# Fitting a helical minibinder to a TetR-family domain

A protein surface that mixes aromatic and aliphatic side chains with charged ones poses a chemical problem. A binder has to shield the greasy groups from water while leaving each polar group either solvated or paired with a suitable partner. The surface here belonged to a TetR transcriptional regulator with a Firmicutes-type C-terminal domain, and the binder was a helical protein of 79 residues. All structures and binding effects described here were computed, and only experiments could confirm them.

Target sequence: MEEIREVCNYFYENRNFYRKALKVEGQNSFSEHFREYCEPILKFRLSNYLLGDDIDDFELNFFTDAIVCTIERWLLEKDCMTSDELVDRLLRLVRRSTETLHEELNPKE

Starting binder sequence: SEEELEEEMEALVDFFERKVEENPGEFSEEAKEALERVRAAIGYSKEERRRLIKKLMSESQGNPLAILMLLALYIVFVN

In silico complex, binder last:
């Protein structure tokens, strides 16, 4: 996750440029490629961090889509939070969600 | 493990090489050269891979597609 934090730091430090890339007419190719390039990486990293046979492809796709969408929205916000706060919130959401699923699938039996 | 990381690095470079082949007009010559250098760096140390990709990103400023490719490569290569 440290490498992902470094990448988010890069986007945050250069957010004025990338915000324009996401918004400016003729930049649709960047937005489409952003999602296309991020998805396979996030899927690989999420499977490692979710740690369970209990997470199937549907759940992996759900979290991947949510994270990509969240990062895109974060870059477009006028007063975006710091990259450290973003990553911390995303990790907490993923961790809490996987813990809840584990409890439902493996109740105290 | 080092073997799993190397497999991931090779798979990601393969992915981008396919994108270049499928879309020959969308990648600048500088982006194609950067990708070739990244493939050659699979055998480098982690620190050498970090330095190379950061250097390539610095050289690619103003080219958002090249930067996006390099950031994806960075996540895997510097793991």
């Amino acid at each position: 996750m440290e490498e992902i934090r470094e990448v988010c730091n890069y986007f945050y430090e250069n957010r004025n440029f990338y915000r324009k890339a996401l918004k400016v007419e003729g930049q649709n190719s960047f937005s489409e490629h952003f999602r296309e390039y991020c998805e396979p990486i996030l899927k690989f990293r999420l499977s490692n961090y979710l740690l369970g046979d209990d997470i199937d492809d549907f759940e992996l796709n759900f979290f991947t889509d949510a994270i990509v969408c969240t990062i895109e929205r974060w870059l477009l916000e006028k007063d975006c939070m710091t990259s450290d706060e973003l990553v911390d919130r995303l990790l907490r959401l993923v961790r809490r969600s996987t813990e809840t699923l584990h409890e439902e699938l493996n109740p105290k039996e | 493990s080092e073997e799993e990381l190397e497999e991931e690095m090779e798979a990601l470079v393969d992915f981008f090489e396919r994108k270049v082949e499928e879309n020959p007009g969308e990648f600048s010559e500088e982006a194609k050269e950067a990708l070739e250098r990244v493939r050659a760096a699979i055998g480098y140390s982690k620190e050498e891979r970090r330095r190379l990709i950061k250097k390539l990103m610095s050289e690619s400023q103003g080219n958002p597609l090249a930067i996006l490719m390099l950031l994806a490569l960075y996540i895997v290569f510097v793991n």

Each candidate was made by mutating the running best, initially the starting binder, and was then compared with it.

## The binder's third helix

The first candidate carried R50K, exchanging one positive side chain for another in helix 3. Binder Arg50 had no assignable contacts, because the starting design could not be placed reliably on the target. Predicted binding was essentially unchanged, and the mutation was not kept. The lysine version had no dependable placement either, so the comparison said little about this position.

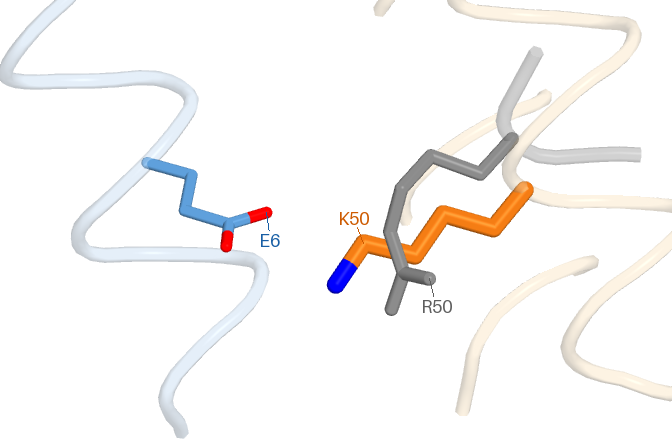
R50K is shown with target Glu6, with the old side chain in gray, the new one in orange and the target residue in blue. In every panel, a dashed line is a polar contact in that particular model; the text follows the consensus of the predictions, so the two can differ.

## The target's aromatic patch

Next came E26L in a binder loop, together with L65Y and A72M in helix 4. The original residues again had no known partners. Predicted binding improved greatly, and this candidate became the running best.

The binder now adopted a defined position. Its Leu26 lay against target His33, while its Tyr65 contacted target Phe30 and His33 and hydrogen-bonded to the Phe30 backbone. Binder Met72 reached target Tyr37, Cys38 and Ile41. Added nonpolar surface and a directional hydrogen bond probably settled the complex, although the gain could not be assigned to any one mutation.

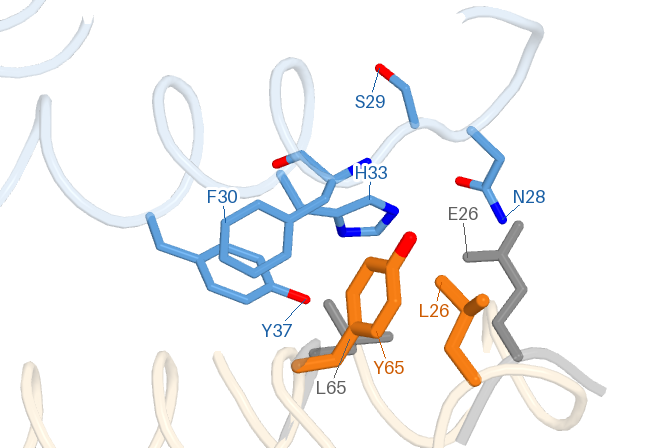
L65Y and E26L are shown with target Asn28, Ser29, Phe30, His33 and Tyr37.

Another candidate combined E8K, P64I and L68Y. Binder Glu8 had rested against target Phe44, Pro64 against target Phe17 and Phe30, and Leu68 among target Phe30, Phe34 and Tyr37. The combination was expected to hurt binding severely and was discarded. No reliable arrangement of the complex remained. Larger side chains may have crowded the aromatic patch, but the charge reversal at position 8 could also have contributed.

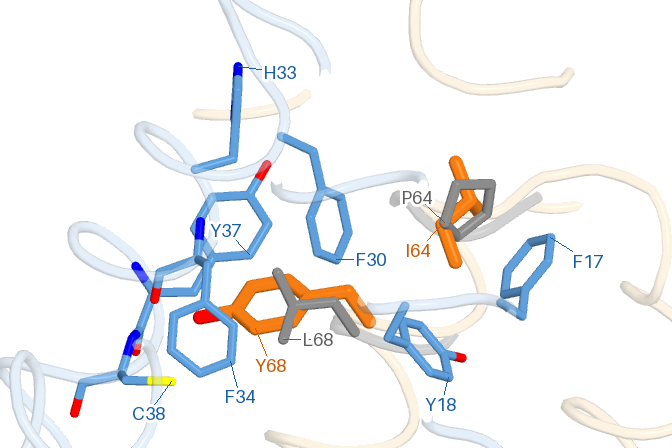
L68Y and P64I are overlaid on the earlier design's pose, among target residues including Phe17, Phe30, Phe34 and Tyr37.

Y65F removed only the hydroxyl of binder Tyr65, the residue that touched target His33 and bonded to the backbone of target Phe30. Predicted binding fell sharply, so tyrosine stayed. The binder could no longer be placed with confidence. Because phenylalanine preserved the ring, the result suggested that the hydroxyl's hydrogen bond helped fix the binder's orientation.

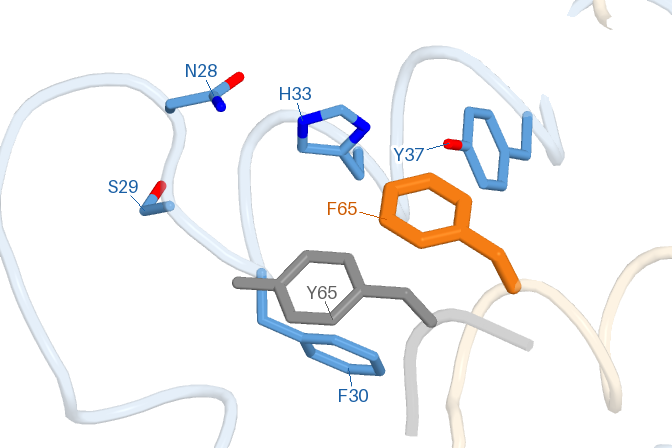
Y65F is overlaid on the earlier design's pose, near target Asn28, Ser29, Phe30, His33 and Tyr37.

## The flanks of the hydrophobic surface

F15L and V78A each shortened a side chain. Binder Phe15, in helix 1, had leaned on target Tyr37, while Val78, in helix 4, had only grazed target Glu3. The pair left predicted binding about the same and was not adopted. Leu15 just brushed target Pro40, and Ala78 remained at the fringe of target Glu3. The ring's contact with Tyr37 therefore seemed dispensable, at least in this pairing.

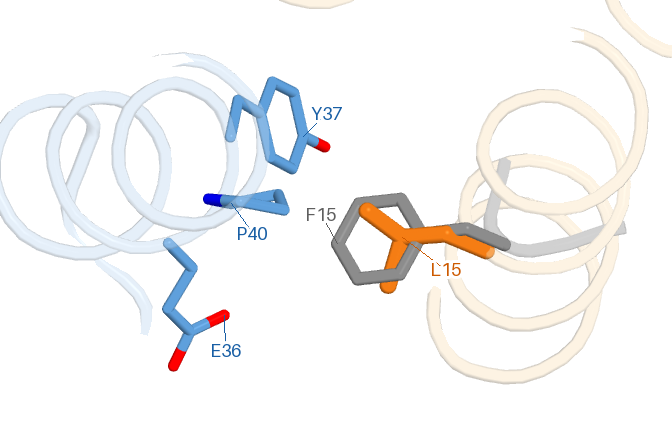
F15L is shown with target Glu36, Tyr37 and Pro40.

I75L moved the branch point of a binder side chain that sat against target Ile4, Val7, Ile41 and Arg45. It was expected neither to help nor to hurt appreciably, and the running best kept isoleucine. Leu75 met the same nonpolar partners, reached target Glu3 and made a backbone hydrogen bond to target Arg45. This spot apparently accepted either aliphatic shape.

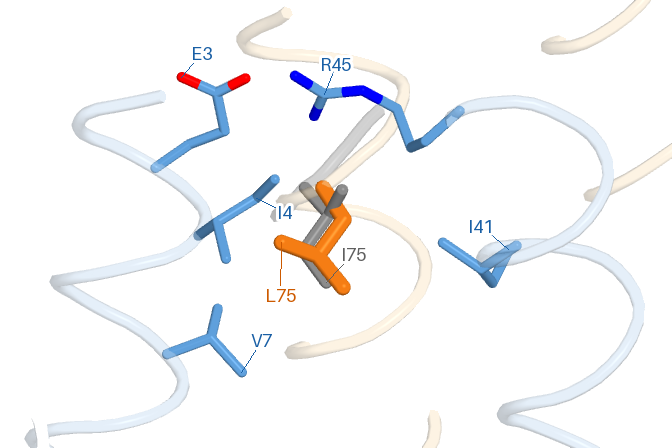
I75L is shown with target Glu3, Ile4, Val7, Ile41 and Arg45.

M57L, I67F and N79R were tried together. Binder Met57 and Ile67 had both contacted target Tyr10, and the terminal Asn79 had lightly touched target Glu3 and Arg45. Predicted binding was reduced, and none of these mutations was retained. Leu57 and Phe67 still met target Tyr10, with Phe67 also reaching target Tyr18, but Arg79 brought its positive charge close to target Arg45. Repulsion was a plausible cause, though its effect could not be separated from those of the other mutations.

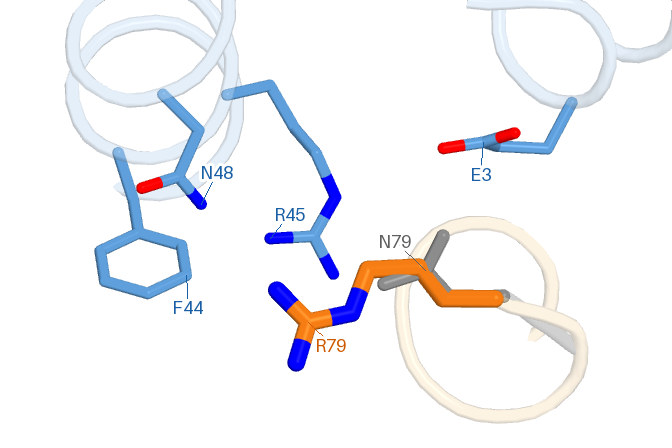
N79R is shown with target Glu3, Phe44, Arg45 and Asn48.

## The polar rim

N23H replaced a binder loop residue that hydrogen-bonded to target Asn28. The mutation reduced predicted binding and was set aside. His23 lay against target His33 and no longer made the bond to Asn28. Contact between the rings was probably a poor trade for a well-matched pair of polar groups.

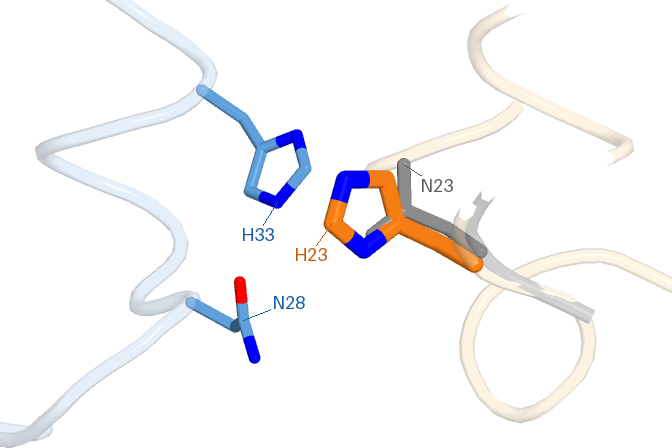
N23H is shown with target Asn28 and His33.

R50N put a short, neutral amide in place of binder Arg50, which in the running best formed a salt bridge with target Glu6. The result was a large reduction in predicted binding, and arginine was retained. Asn50 made no lasting contact with the target, presumably because it lacked both reach and charge. The earlier lysine had kept the charge, but it was tested before the binder had a defined position, so its ability to form this bridge remained unknown.

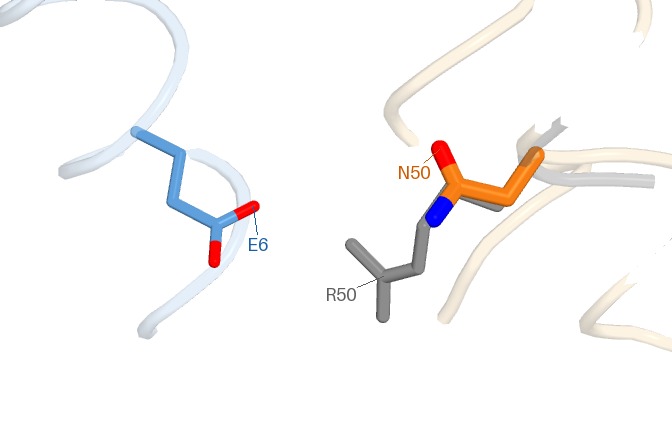
R50N is shown with target Glu6.

V78R introduced a long, positive side chain where binder Val78 had skimmed target Glu3. This was expected to hurt binding greatly, and the candidate was dropped. Arg78 formed a salt bridge with target Glu6, while the bridge from binder Arg50 disappeared. The arginines may have competed for the same carboxylate, or a long cation here may have disturbed the fit more generally. An attractive new contact thus had to be weighed against the one it displaced.

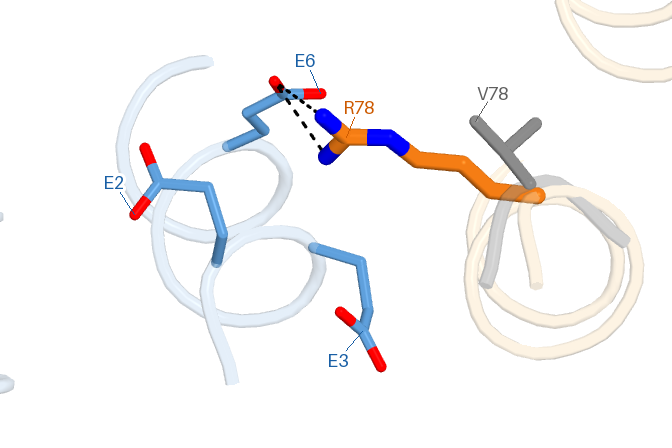
V78R is shown with target Glu2, Glu3 and Glu6.

## Along the binder's fourth helix

K19I was paired with Y65M. Binder Lys19, in helix 1, had lain along target Glu36 and Tyr37 and formed a salt bridge with the glutamate, while binder Tyr65 had engaged target Phe30 and His33. Predicted binding was greatly reduced, leaving the running best in place. The complex no longer had a trustworthy geometry. Methionine could not supply tyrosine's hydroxyl, which fitted the Y65F result, and removing the lysine's charge may have added to the cost.

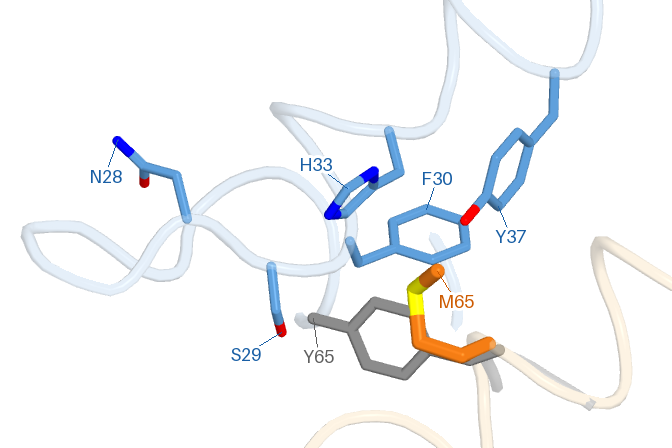
Y65M is shown with target Asn28, Ser29, Phe30, His33 and Tyr37.

Y65S, L68M and L71I altered successive turns of helix 4. Binder Tyr65 had bonded to the target's Phe30 backbone, Leu68 had nestled among target Phe30, Phe34 and Tyr37, and Leu71 had met target Val7, Tyr10 and Phe11. Together they were expected to hurt badly and were not carried forward. The binder's position again became uncertain. Serine had a hydroxyl but was probably too short to put it where tyrosine did, and replacing the leucines may also have spoiled the fit.

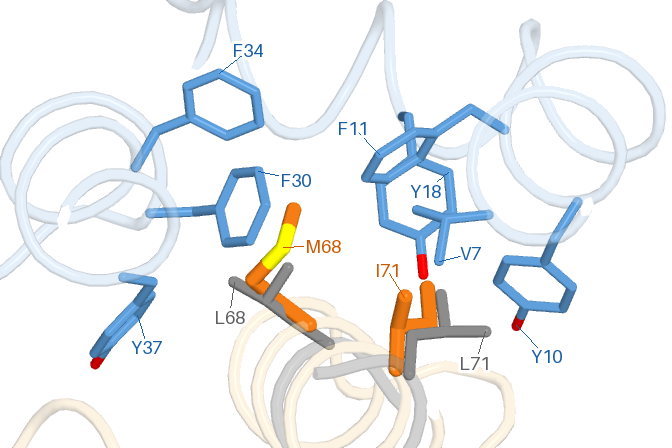
L68M and L71I are shown with target Val7, Tyr10, Phe11, Tyr18, Phe30, Phe34 and Tyr37.

## The binder's C-terminal end

V78K placed lysine where binder Val78 made its glancing contact with target Glu3. Predicted binding dropped steeply, and valine stayed. With no dependable placement, there were no contacts to explain the loss. Still, alanine had been tolerated where arginine and lysine were not, which suggested that a long, positive side chain suited this position poorly despite the acidic target residues nearby.

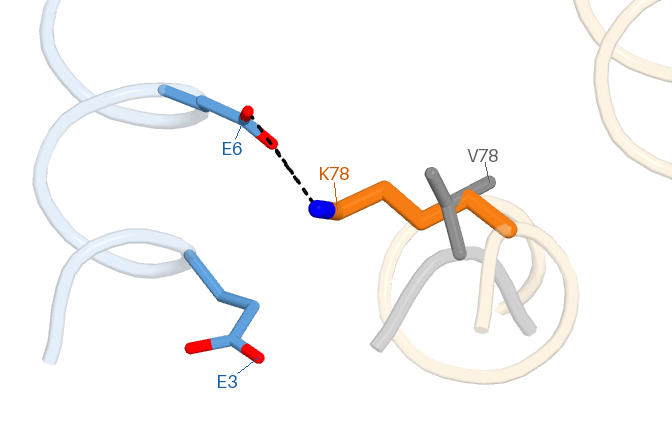
V78K is shown with target Glu3 and Glu6.

N79Q added a methylene to the binder's last residue, which had only just reached target Glu3 and Arg45. Predicted binding improved, making this candidate the running best. Gln79 settled against both target residues and hydrogen-bonded to Arg45. The longer amide probably offered extra reach without the like-charge clash that arginine had brought.

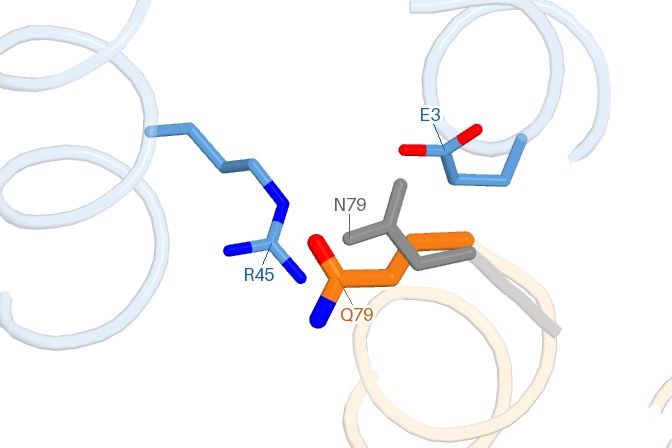
N79Q is shown with target Glu3 and Arg45.

## The target's tyrosines and the surrounding rim

The next candidate combined S58E and I67T. Binder Ser58, in helix 3, had no persistent partner on the target, and Ile67 had rested on target Tyr10. Predicted binding was greatly improved, and both mutations entered the running best.

Thr67 hydrogen-bonded to target Tyr18, whereas Glu58 still made no steady contact. Elsewhere, binder Pro64 gained contact with target Tyr18, and binder Ile75 lost contact with target Glu3. Threonine kept isoleucine's branching near the backbone while offering a hydroxyl to the tyrosine, which could explain the gain. However, neither mutation was tested alone, and Glu58 might have contributed through helix stability or longer-range electrostatics.

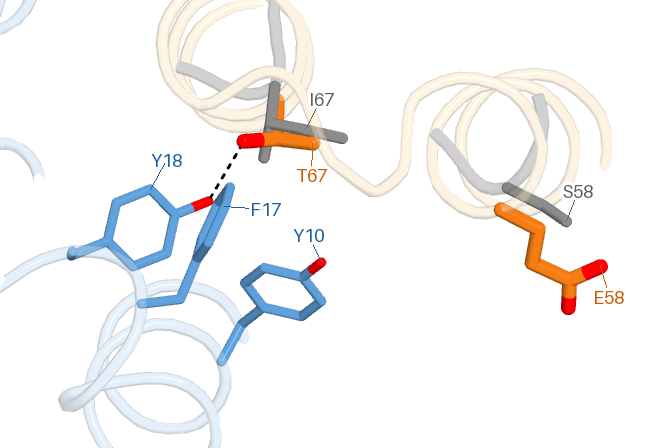
I67T and S58E are shown with target Tyr10, Phe17 and Tyr18.

N23Y and Y74H were then introduced together. Binder Asn23 had hydrogen-bonded to target Asn28, while Tyr74 had covered target Glu3, Glu6 and Val7 and hydrogen-bonded to Glu6. The pair was expected to hurt binding and was not kept.

Tyr23 touched target Asn28 and His33 without the hydrogen bond. His74 preserved the bond to target Glu6 but gave up the broader packing. Either loss could have outweighed the contacts that binder Ile75 gained with target Ile4 and Arg45.

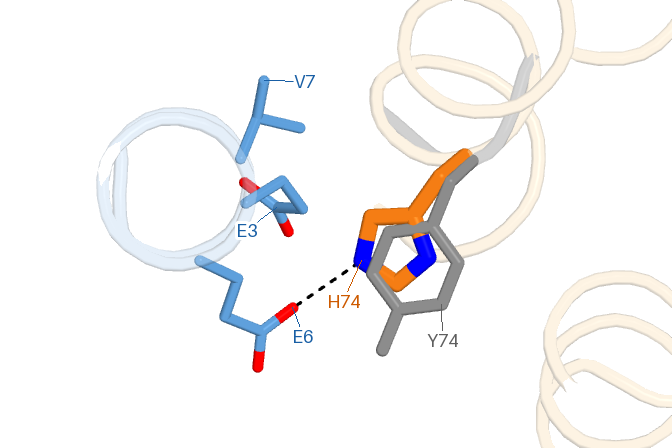
Y74H is shown with target Glu3, Glu6 and Val7.

## The interface as a whole

The best design overall carried E26L, S58E, L65Y, I67T, A72M and N79Q. Its predicted binding was greatly improved over the start, and its interface was modelled with confidence.

Final binder sequence: SEEELEEEMEALVDFFERKVEENPGLFSEEAKEALERVRAAIGYSKEERRRLIKKLMEESQGNPYATLMLLMLYIVFVQ

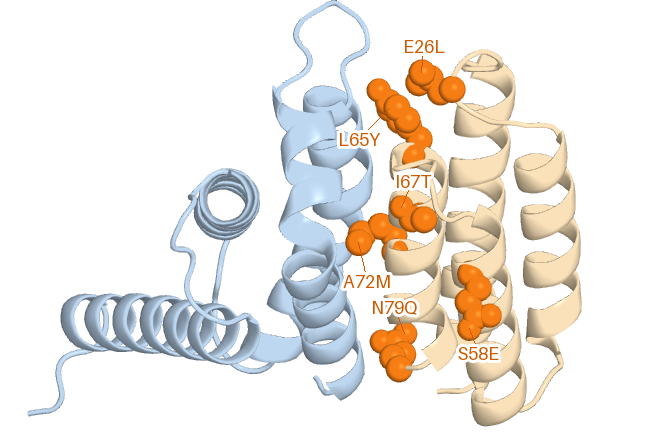
The final complex is shown with the target in pale blue, the binder in pale orange and the side chains that differ from the start as orange spheres.

The predictions favored a binder whose fourth helix laid a nonpolar face across the target. Binder Pro64 and Leu68 met the aromatic patch around target Phe30, while Leu71, Met72 and Ile75 covered the surface around target Val7, Tyr10, Tyr37 and Ile41. Position 75 accepted leucine about as well as isoleucine. From the side, binder Leu26 covered target His33, and Phe15, Phe16 and Phe27 gathered around target Tyr37.

They also favored well-placed polar groups around that face. The clearest cases were tyrosine at binder position 65 for the backbone of target Phe30, arginine at 50 for target Glu6, and asparagine at 23 for target Asn28. Glutamine was preferred at 79, although its bond to target Arg45 did not persist in the final model. Threonine at 67, glutamate at 58, tyrosine at 74 and lysine at 19 had support only from combined mutations.

The changes to avoid, according to the predictions, were removing the hydroxyl of binder Tyr65, placing a long cation at 78, and trading the hydrogen bond at 23 for ring contact. Arginine at 79 and extra bulk at 64 and 68 were disfavored with less certainty, since those mutations never came alone.